The binder covered a patch of the bacterial molybdopterin synthase catalytic subunit where a loop bearing leucine and phenylalanine lay beside helices rich in arginine and glutamate.

Target sequence: MTNGYVSAAEFDCLELYRSFLEQETDLTGTVVMHHGRVKRPGKQVPDFSSVELKPLAFDLDSRMRAIAEQAKTQFKLNQVLVVHRLGIINACDTVLLAVVSGATRDRCFAACSWIVDEIKREEFIQLIEHP

Starting minibinder, 72 residues: SYQEQAEEIKKLLTEKNYKEAAKLLKELQKEFDALRSAGDPRREEARKAIKGIYLFAAKNGKRDALEKAYNQ

The predicted pose of the binder on its target:
């Protein structure tokens, strides 16, 4: 599986991870999950009451999928899943799930880091902290 | 340059030419995707230009019309 998308609805990270593992073959030596959560203190508003994940670009699903596909090719991965939350959420809520699998752990660790950094670099979703 | 392309798109938005603005924005985003795939450092300039277009459209009440044209 190689997929990327955005969701205005809450998504179940453990169910997504379970489904990801069920699609694995014996070619995979490592699976890495990055679970990004809203944390305090905030960078804009240290004691924020909520966080808004606001679309900037129009084609967010396509952009997220493109990052997943490039990660798969660049790091020689077997599967990639990237899911980013949209909307107004609270501390401790999930922002981002990125799951990668591949033959070796070095590729998978590098890929997960690259995916998170690329999402932040592209800035197609604004994070706004509300007092 | 990518910034010059962004300024042309902003001019089209001011003129309410959303169809042409959306076309040029798609072309610029396709160029960004190619730069990213190639690892070309010019992708940062393209990213900033694209971000500027989206922020301009939102600030000037053009976002909904541009998005509608973009999705056609």
């Amino acid at each position: 599986m190689t997929n990327g998308y955005v969701s205005a609805a809450e998504f179940d990270c453990l169910e997504l991870y379970r489904s990801f593992l069920e699609q694995e073959t014996d070619l995979t030596g490592t699976v890495v999950m990055h679970h990004g959560r809203v944390k305090r203190p905030g960078k804009q508003v240290p004691d924020f009451s909520s966080v808004e994940l606001k679309p900037l670009a129009f084609d967010l699903d396509s952009r997220m999928r493109a990052i997943a596909e490039q990660a798969k090719t660049q790091f020689k991965l077997n599967q990639v899943l990237v899911v980013h939350r949209l909307g107004i959420i609270n501390a401790c809520d999930t922002v981002l799930l990125a799951v990668v699998s591949g033959a070796t752990r070095d590729r998978c660790f590098a890929a997960c880091s690259w995916i998170v950094d690329e999402i932040k670099r592209e800035e197609f979703i604004q994070l706004i902290e509300h007092p | 340059s990518y910034q010059e392309q962004a300024e042309e798109i902003k001019k089209l938005l001011t003129e309410k030419n959303y169809k042409e603005a959306a076309k040029l924005l798609k072309e610029l985003q396709k160029e960004f995707d190619a730069l990213r795939s190639a690892g070309d450092p010019r992708r940062e300039e393209a990213r900033k230009a694209i971000k500027g277009i989206y922020l301009f459209a939102a600030k000037n009440g053009k976002r909904d019309a541009l998005e509608k044209a973009y999705n056609q």

At the outset, binder helices 2, 3 and 4 all met at target Phe58, while helices 2 and 3 also faced the charged stretch from target Glu118 to Glu123. All structures and binding effects here came from a computer's assessment of the modelled interface, and none was measured. Each round was compared with the baseline, the best design up to that point.

## Round 1: Position 66

Mutating leucine 66 to phenylalanine, in binder helix 4, was predicted to stabilize the complex. Both side chains rested against target Phe58, so the larger aromatic ring probably made a better partner for it. Although binder Leu55 lost touch with target Leu56, this design became the baseline.

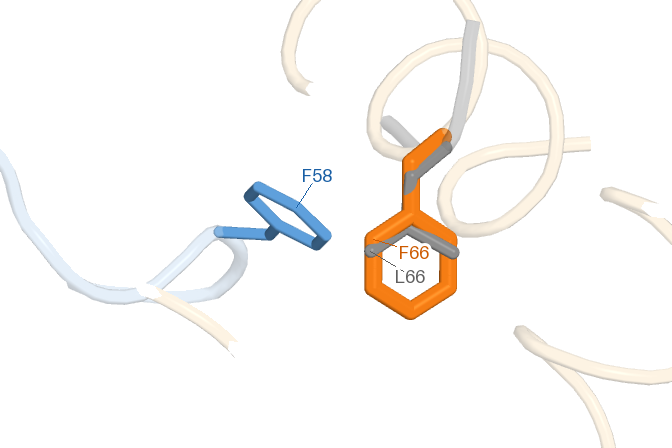
Leucine 66 to phenylalanine beside target Phe58, with the old side chain gray, the new one orange and the target blue. The close-ups each come from a single predicted structure, whose polar contacts are dashed; the text counts only contacts that most of the models share.

## Round 2: Positions 32 and 67

With phenylalanine 32 to valine in helix 2 and glutamate 67 to aspartate in helix 4, predicted binding was much weaker, and both were discarded. Binder Asp67 still met target Phe58, but the small valine lost the ring's contact with target Glu122. Binder Tyr70 also lost its hydrogen bond to target Asp59. Either shortened side chain could have contributed.

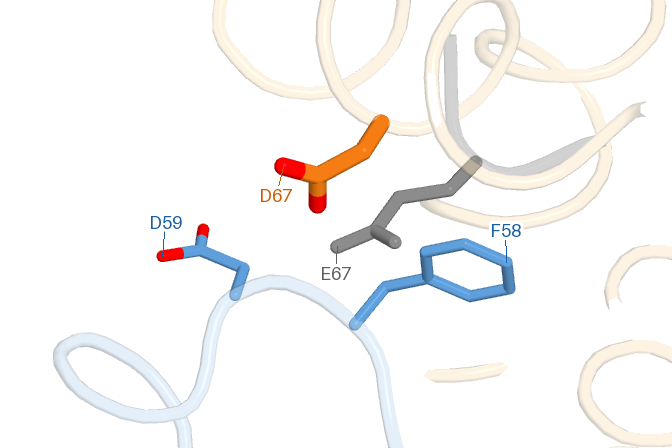
Glutamate 67 to aspartate, with target Phe58 and Asp59.

## Round 3: Positions 36, 51 and 63

Arginine 36 to proline, lysine 51 to isoleucine and arginine 63 to valine, in helices 2, 3 and 4 respectively, were predicted to destabilize the complex greatly. The pose shifted, and these positions lost salt bridges to target Glu122 and Glu123 and hydrogen bonds to target Gln70, Pro55 and Leu56. Proline may also have distorted its helix. New packing on target Phe124 did not compensate, and the baseline stood.

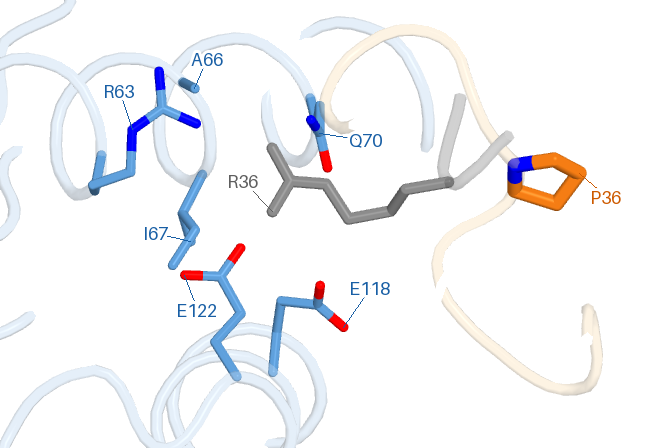
Arginine 36 to proline, with target Arg63, Gln70, Glu118 and Glu122.

## Round 4: Position 58

Changing alanine 58 to lysine in helix 3 left predicted binding about the same, and it was not adopted. Alanine had made no lasting contact. Lysine reached far enough to hydrogen-bond with target Gln126 but also approached target Lys54, so repulsion may have cancelled the gain.

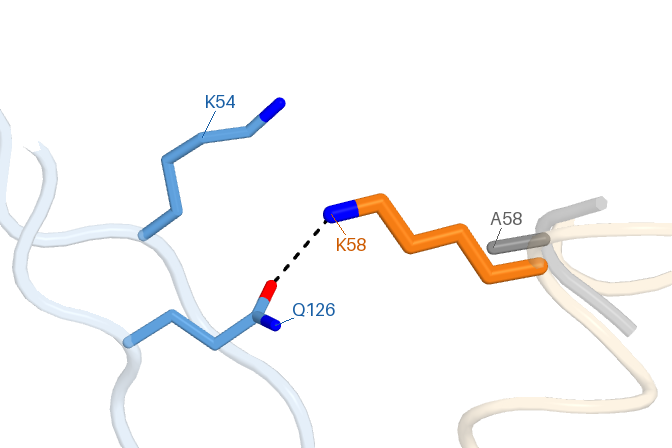
Alanine 58 to lysine, with target Lys54 and Gln126.

## Round 5: Positions 25, 63 and 67

Leucine 25 to glutamine in helix 2, with arginine 63 to lysine and glutamate 67 to leucine in helix 4, made predicted binding far weaker. Binder Leu67 still lay against target Phe58, but Gln25 and Lys63 only grazed it, and the arginine's hydrogen bonds to the target backbone vanished. A looser enclosure of the ring was a likely cause. None was kept.

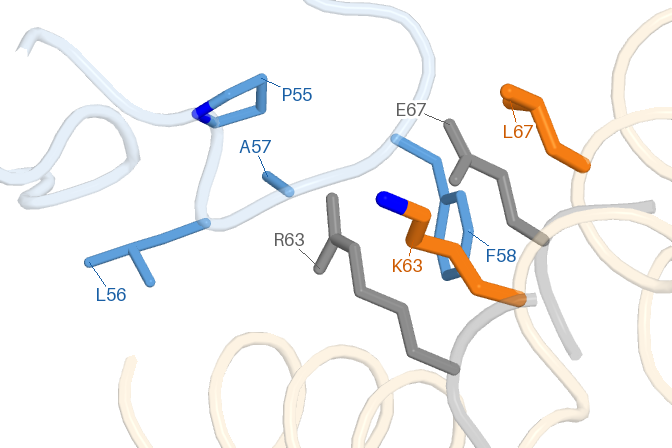
Arginine 63 to lysine and glutamate 67 to leucine, with target Pro55 through Phe58.

## Round 6: Position 67

Glutamate 67 to glutamine had little effect on predicted binding, so the baseline stayed. The amide lay against target Phe58 as the acid had, suggesting that this contact did not need a charge. Elsewhere, binder Leu55 regained target Leu56, while binder Arg36 slipped off target Glu118.

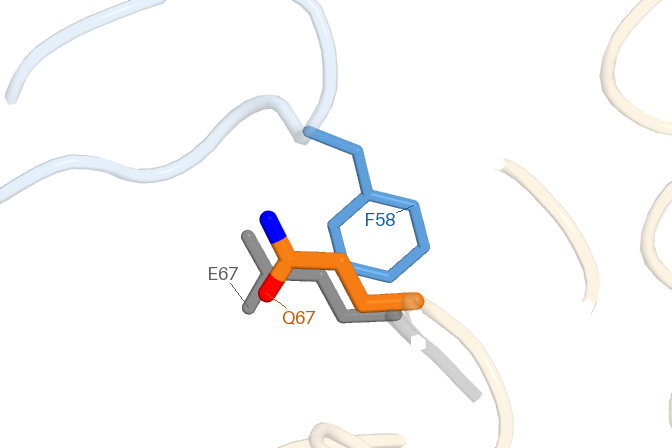
Glutamate 67 to glutamine beside target Phe58.

## Round 7: Position 36

On its own, arginine 36 to tyrosine was predicted to destabilize the complex and was dropped. Tyrosine leaned on target Gln70 and hydrogen-bonded to target Glu118, but gave up the arginine's hydrogen bonds to Gln70 and its salt bridge to target Glu122. Binder Arg47 formed new salt bridges as Arg43 lost its own, a rearrangement that apparently fell short.

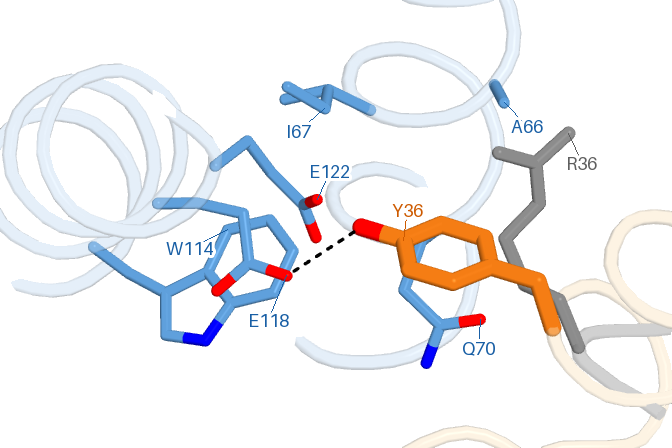
Arginine 36 to tyrosine near target Gln70, Glu118 and Glu122, with the old binder laid onto the new pose.

## Round 8: Positions 33 and 47

Predicted binding was far weaker after aspartate 33 to glutamine in helix 2 and arginine 47 to lysine in helix 3, and neither was retained. Binder Asp33 had paired with target Arg63, while binder Arg47 had engaged target Glu123 and the backbone of Arg121. The variant could not be placed reliably, so the loss of these links was only a plausible explanation.

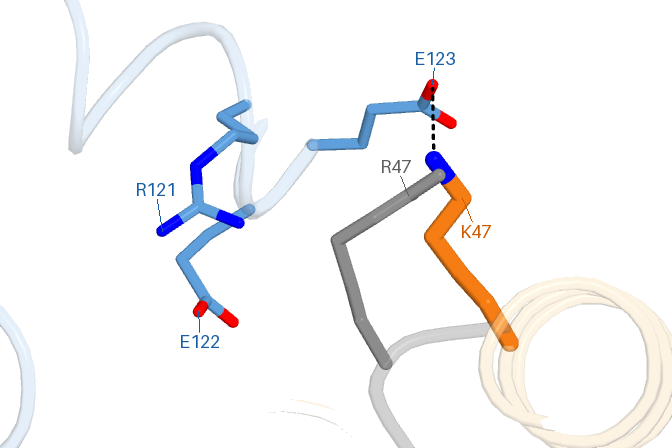
Arginine 47 to lysine, with target Arg121, Glu122 and Glu123.

## Round 9: Positions 37 and 53

Together, serine 37 to lysine in helix 2 and isoleucine 53 to valine in helix 3 were predicted to stabilize the complex, and both entered the baseline. The contacts did not explain why. Before and after, binder position 37 merely brushed target Gln70, and position 53 had no persistent target partner.

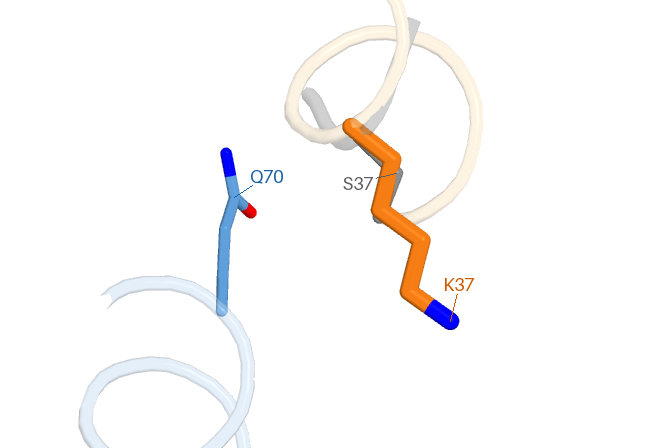
Serine 37 to lysine near target Gln70.

## Round 10: Positions 36, 44 and 54

Arginine 36 to histidine, joined in helix 3 by glutamate 44 to aspartate and tyrosine 54 to serine, weakened predicted binding sharply. Histidine hydrogen-bonded to target Glu118 but lost target Gln70 and the salt bridge to Glu122. Serine offered the target loop less surface and no longer reached its Ala57, while binder position 44 had been marginal anyway. The set was rejected.

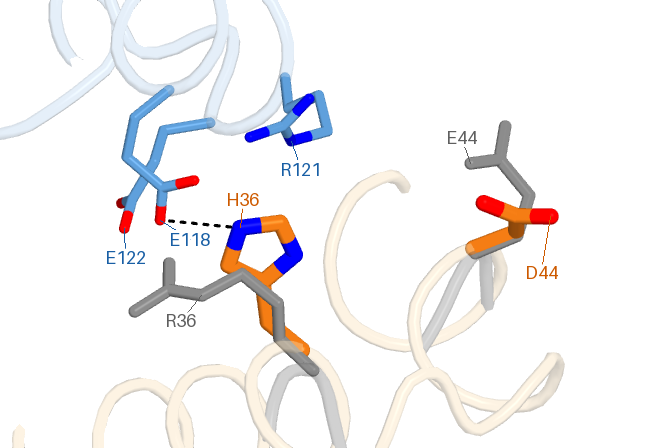
Arginine 36 to histidine and glutamate 44 to aspartate near target Glu118, Arg121 and Glu122, with the old binder laid onto the new pose.

## Round 11: Positions 29, 43 and 54

Glutamine 29 to methionine in helix 2, plus arginine 43 to tryptophan and tyrosine 54 to lysine in helix 3, was predicted to destabilize the complex severely. The original residues had respectively touched target Arg63, paired with target Glu118 and covered target Leu56 through Phe58. No dependable pose emerged to show which change mattered, and the baseline held.

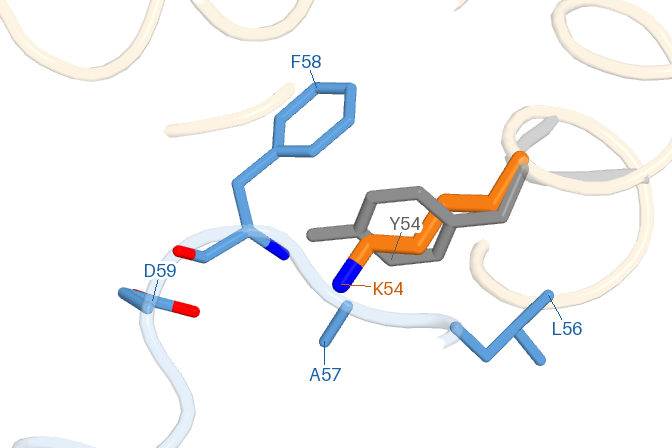
Tyrosine 54 to lysine near target Leu56 through Asp59, with the variant laid onto the earlier pose.

## Round 12: Positions 29 and 67

Glutamine 29 to leucine with glutamate 67 to aspartate gave weaker predicted binding and was set aside. In a shifted pose, binder position 29 moved from target Arg63 to Leu56, and position 67 left target Phe58 for a salt bridge with Lys54. Binder Arg36 lost part of its hold on target Gln70. The new contacts seemingly did not repay the old.

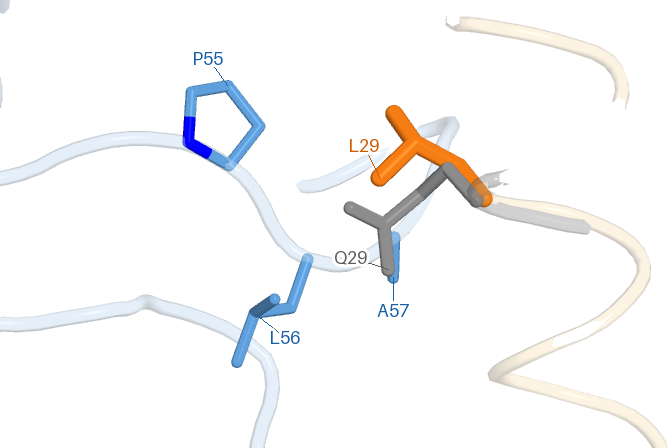
Glutamine 29 to leucine near target Pro55, Leu56 and Ala57, with the old binder laid onto the new pose.

## Round 13: Positions 36, 42 and 66

Arginine 36 to phenylalanine, arginine 42 to glutamate and phenylalanine 66 to leucine were together predicted to destabilize the complex, and none was kept. Binder Phe36 traded polar bonds for packing on target Gln70, Thr73 and Gln74, while position 42 in helix 3 stayed off the interface. Because round 1 was also undone, the decline could not be assigned to Phe36.

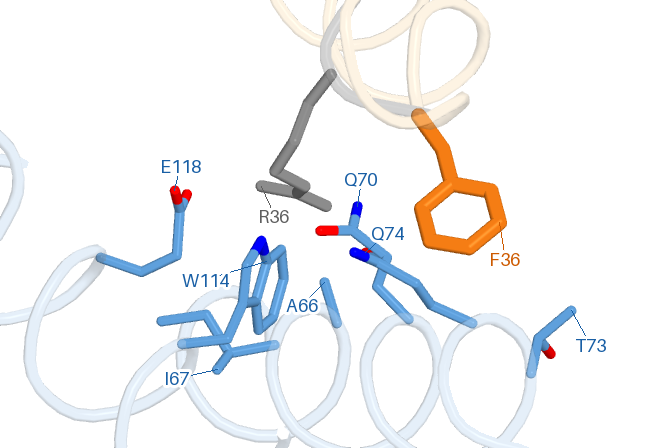
Arginine 36 to phenylalanine, with target Gln70, Thr73 and Gln74.

## Round 14: Positions 58 and 67

When alanine 58 to lysine and glutamate 67 to glutamine came together, predicted binding was stronger, and both were carried forward. Binder Gln67 added a hydrogen bond to the backbone of target Phe58, although binder Lys58 sat near the like charge of target Lys54. Each had been neutral alone on an earlier baseline, so the gain may have depended on their pairing or on the changed background.

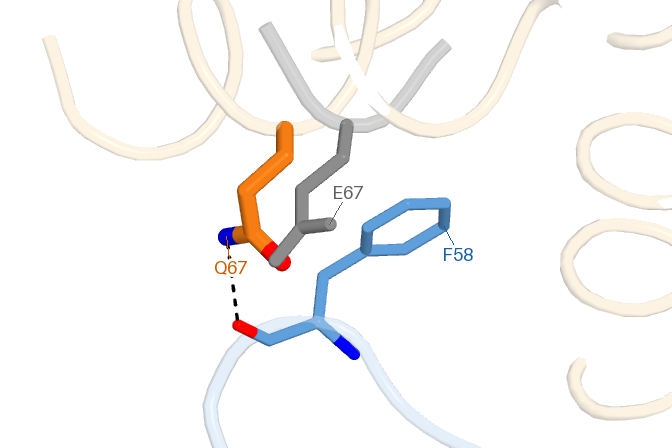
Glutamate 67 to glutamine, with target Phe58.

## Round 15: Positions 32 and 36

In helix 2, phenylalanine 32 to tyrosine and arginine 36 to phenylalanine made predicted binding much weaker and were discarded. Binder Tyr32 hydrogen-bonded to target Glu122, and binder Phe36 settled against target Ala66, Ile67 and Trp114. The arginine's salt bridge and hydrogen bonds disappeared, however, as did the contact between binder Gln29 and target Arg63. Broader packing was evidently not enough.

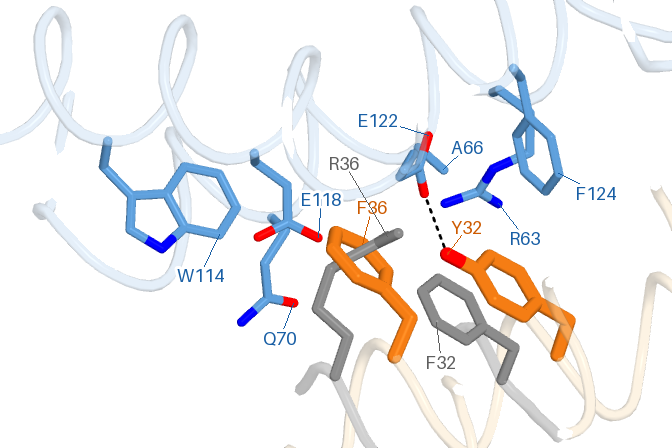
Arginine 36 to phenylalanine and phenylalanine 32 to tyrosine, with target Arg63, Trp114, Glu122 and Phe124.

## Round 16: Positions 31, 36 and 68

Glutamate 31 to glutamine, arginine 36 to phenylalanine and lysine 68 to glutamate were predicted to destabilize the complex greatly, leaving the baseline in place. Binder positions 31 and 68, in helices 2 and 4, made no stable target contact. Phe36 again exchanged polar bonds for nonpolar packing, and binder Arg43 lost its salt bridges to target Glu118 and Glu122.

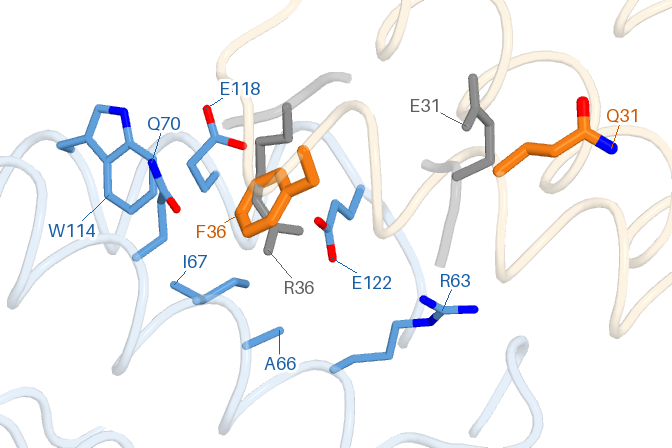
Arginine 36 to phenylalanine and glutamate 31 to glutamine, with target Ala66, Ile67, Gln70 and Trp114.

## Round 17: Positions 30 and 36

With lysine 30 to alanine and arginine 36 to phenylalanine, both in helix 2, predicted binding was far weaker, and the pair was dropped. Binder position 30 stayed clear of the interface, while Phe36 met target Ile67, Gln70 and Trp114. Binder Arg43 again surrendered target Glu118 to binder Arg47, suggesting a disturbed charge network.

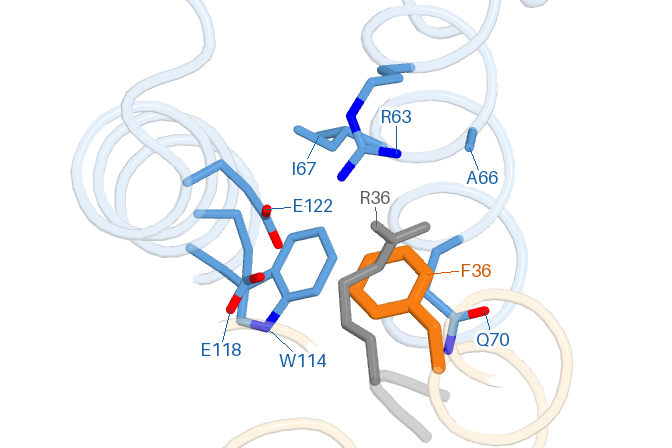
Arginine 36 to phenylalanine, with target Ile67, Gln70, Trp114 and Glu118.

## Round 18: Positions 29, 30 and 36

Glutamine 29 to glutamate, lysine 30 to alanine and arginine 36 to phenylalanine were predicted to stabilize the complex and formed the new baseline. Binder Phe36 lay on target Ala66, Ile67, Gln70 and Trp114, binder Phe32 gained target Arg63 and Phe124, and binder Arg43 kept its salt bridge to target Glu118.

Only binder Glu29 distinguished this design from round 17, so it made the difference in this background, despite having no lasting target contact. Longer-range attraction to target Arg63 was one possible reason.

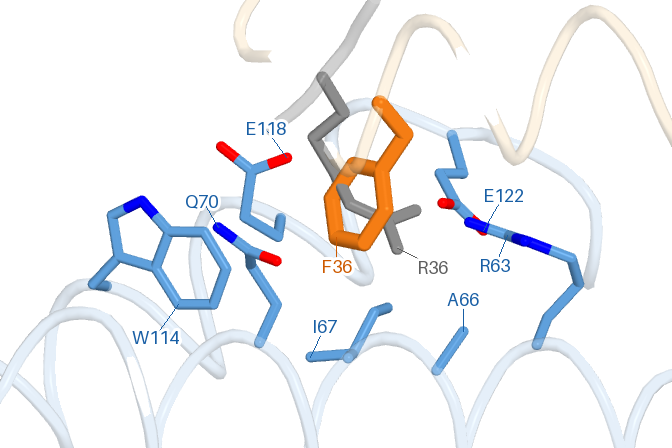
Arginine 36 to phenylalanine, with target Arg63, Ala66, Ile67, Gln70 and Trp114.

## Round 19: Positions 58 and 67

Returning lysine 58 to alanine and glutamine 67 to glutamate left predicted binding essentially unchanged, and the baseline kept Lys58 and Gln67. Alanine shed both a hydrogen bond to target Gln126 and a like-charge encounter with target Lys54, while glutamate still met target Phe58. The benefit in round 14 thus appeared to depend on context.

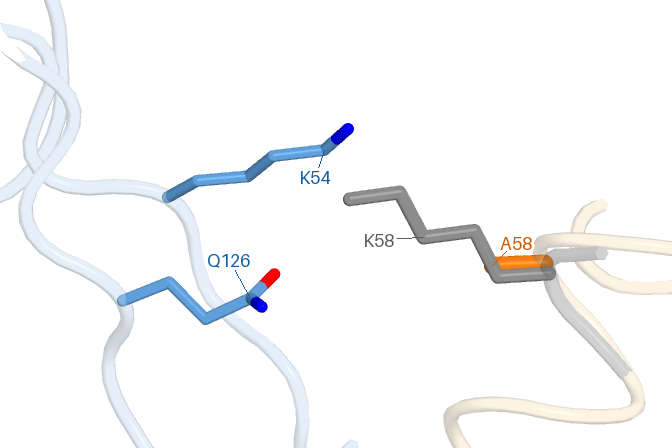
Lysine 58 to alanine, with target Lys54 and Gln126.

## What the predictions favored

The best design came from round 18, with a confidently modelled interface and far stronger predicted binding than the start. Its new residues were Glu29, Ala30, Phe36, Lys37, Val53, Lys58, Phe66 and Gln67.

Final sequence: SYQEQAEEIKKLLTEKNYKEAAKLLKELEAEFDALFKAGDPRREEARKAIKGVYLFAKKNGKRDAFQKAYNQ

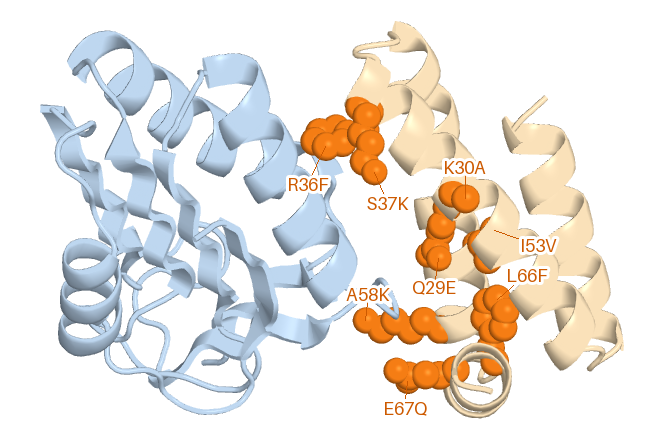
The whole final complex, with the target pale blue, the binder pale orange and side chains that differ from the start as orange spheres.

The predictions favored enclosing target Phe58 with large side chains: binder Leu25, Tyr54, Phe66 and Tyr70, along with binder Arg63, which also hydrogen-bonded to the neighboring target backbone. Of these, only the benefit of Phe66 was isolated. Binder position 67 accepted glutamate or glutamine, and position 58 alanine or lysine.

On the charged side, the favored designs paired binder Asp33 with target Arg63, binder Arg43 with target Glu118, and binder Arg47 and Lys51 with target Glu123, while binder Phe32 covered target Glu122. Binder position 36 suited either arginine, for its polar bonds, or phenylalanine against target Ala66, Ile67 and Trp114, but the ring came out ahead only alongside Glu29 and Ala30.

The predictions disfavored tyrosine at position 36, as well as combinations that shortened side chains around target Phe58, put proline into helix 2 or replaced the binder's salt-bridging residues at 33, 43, 47 or 51.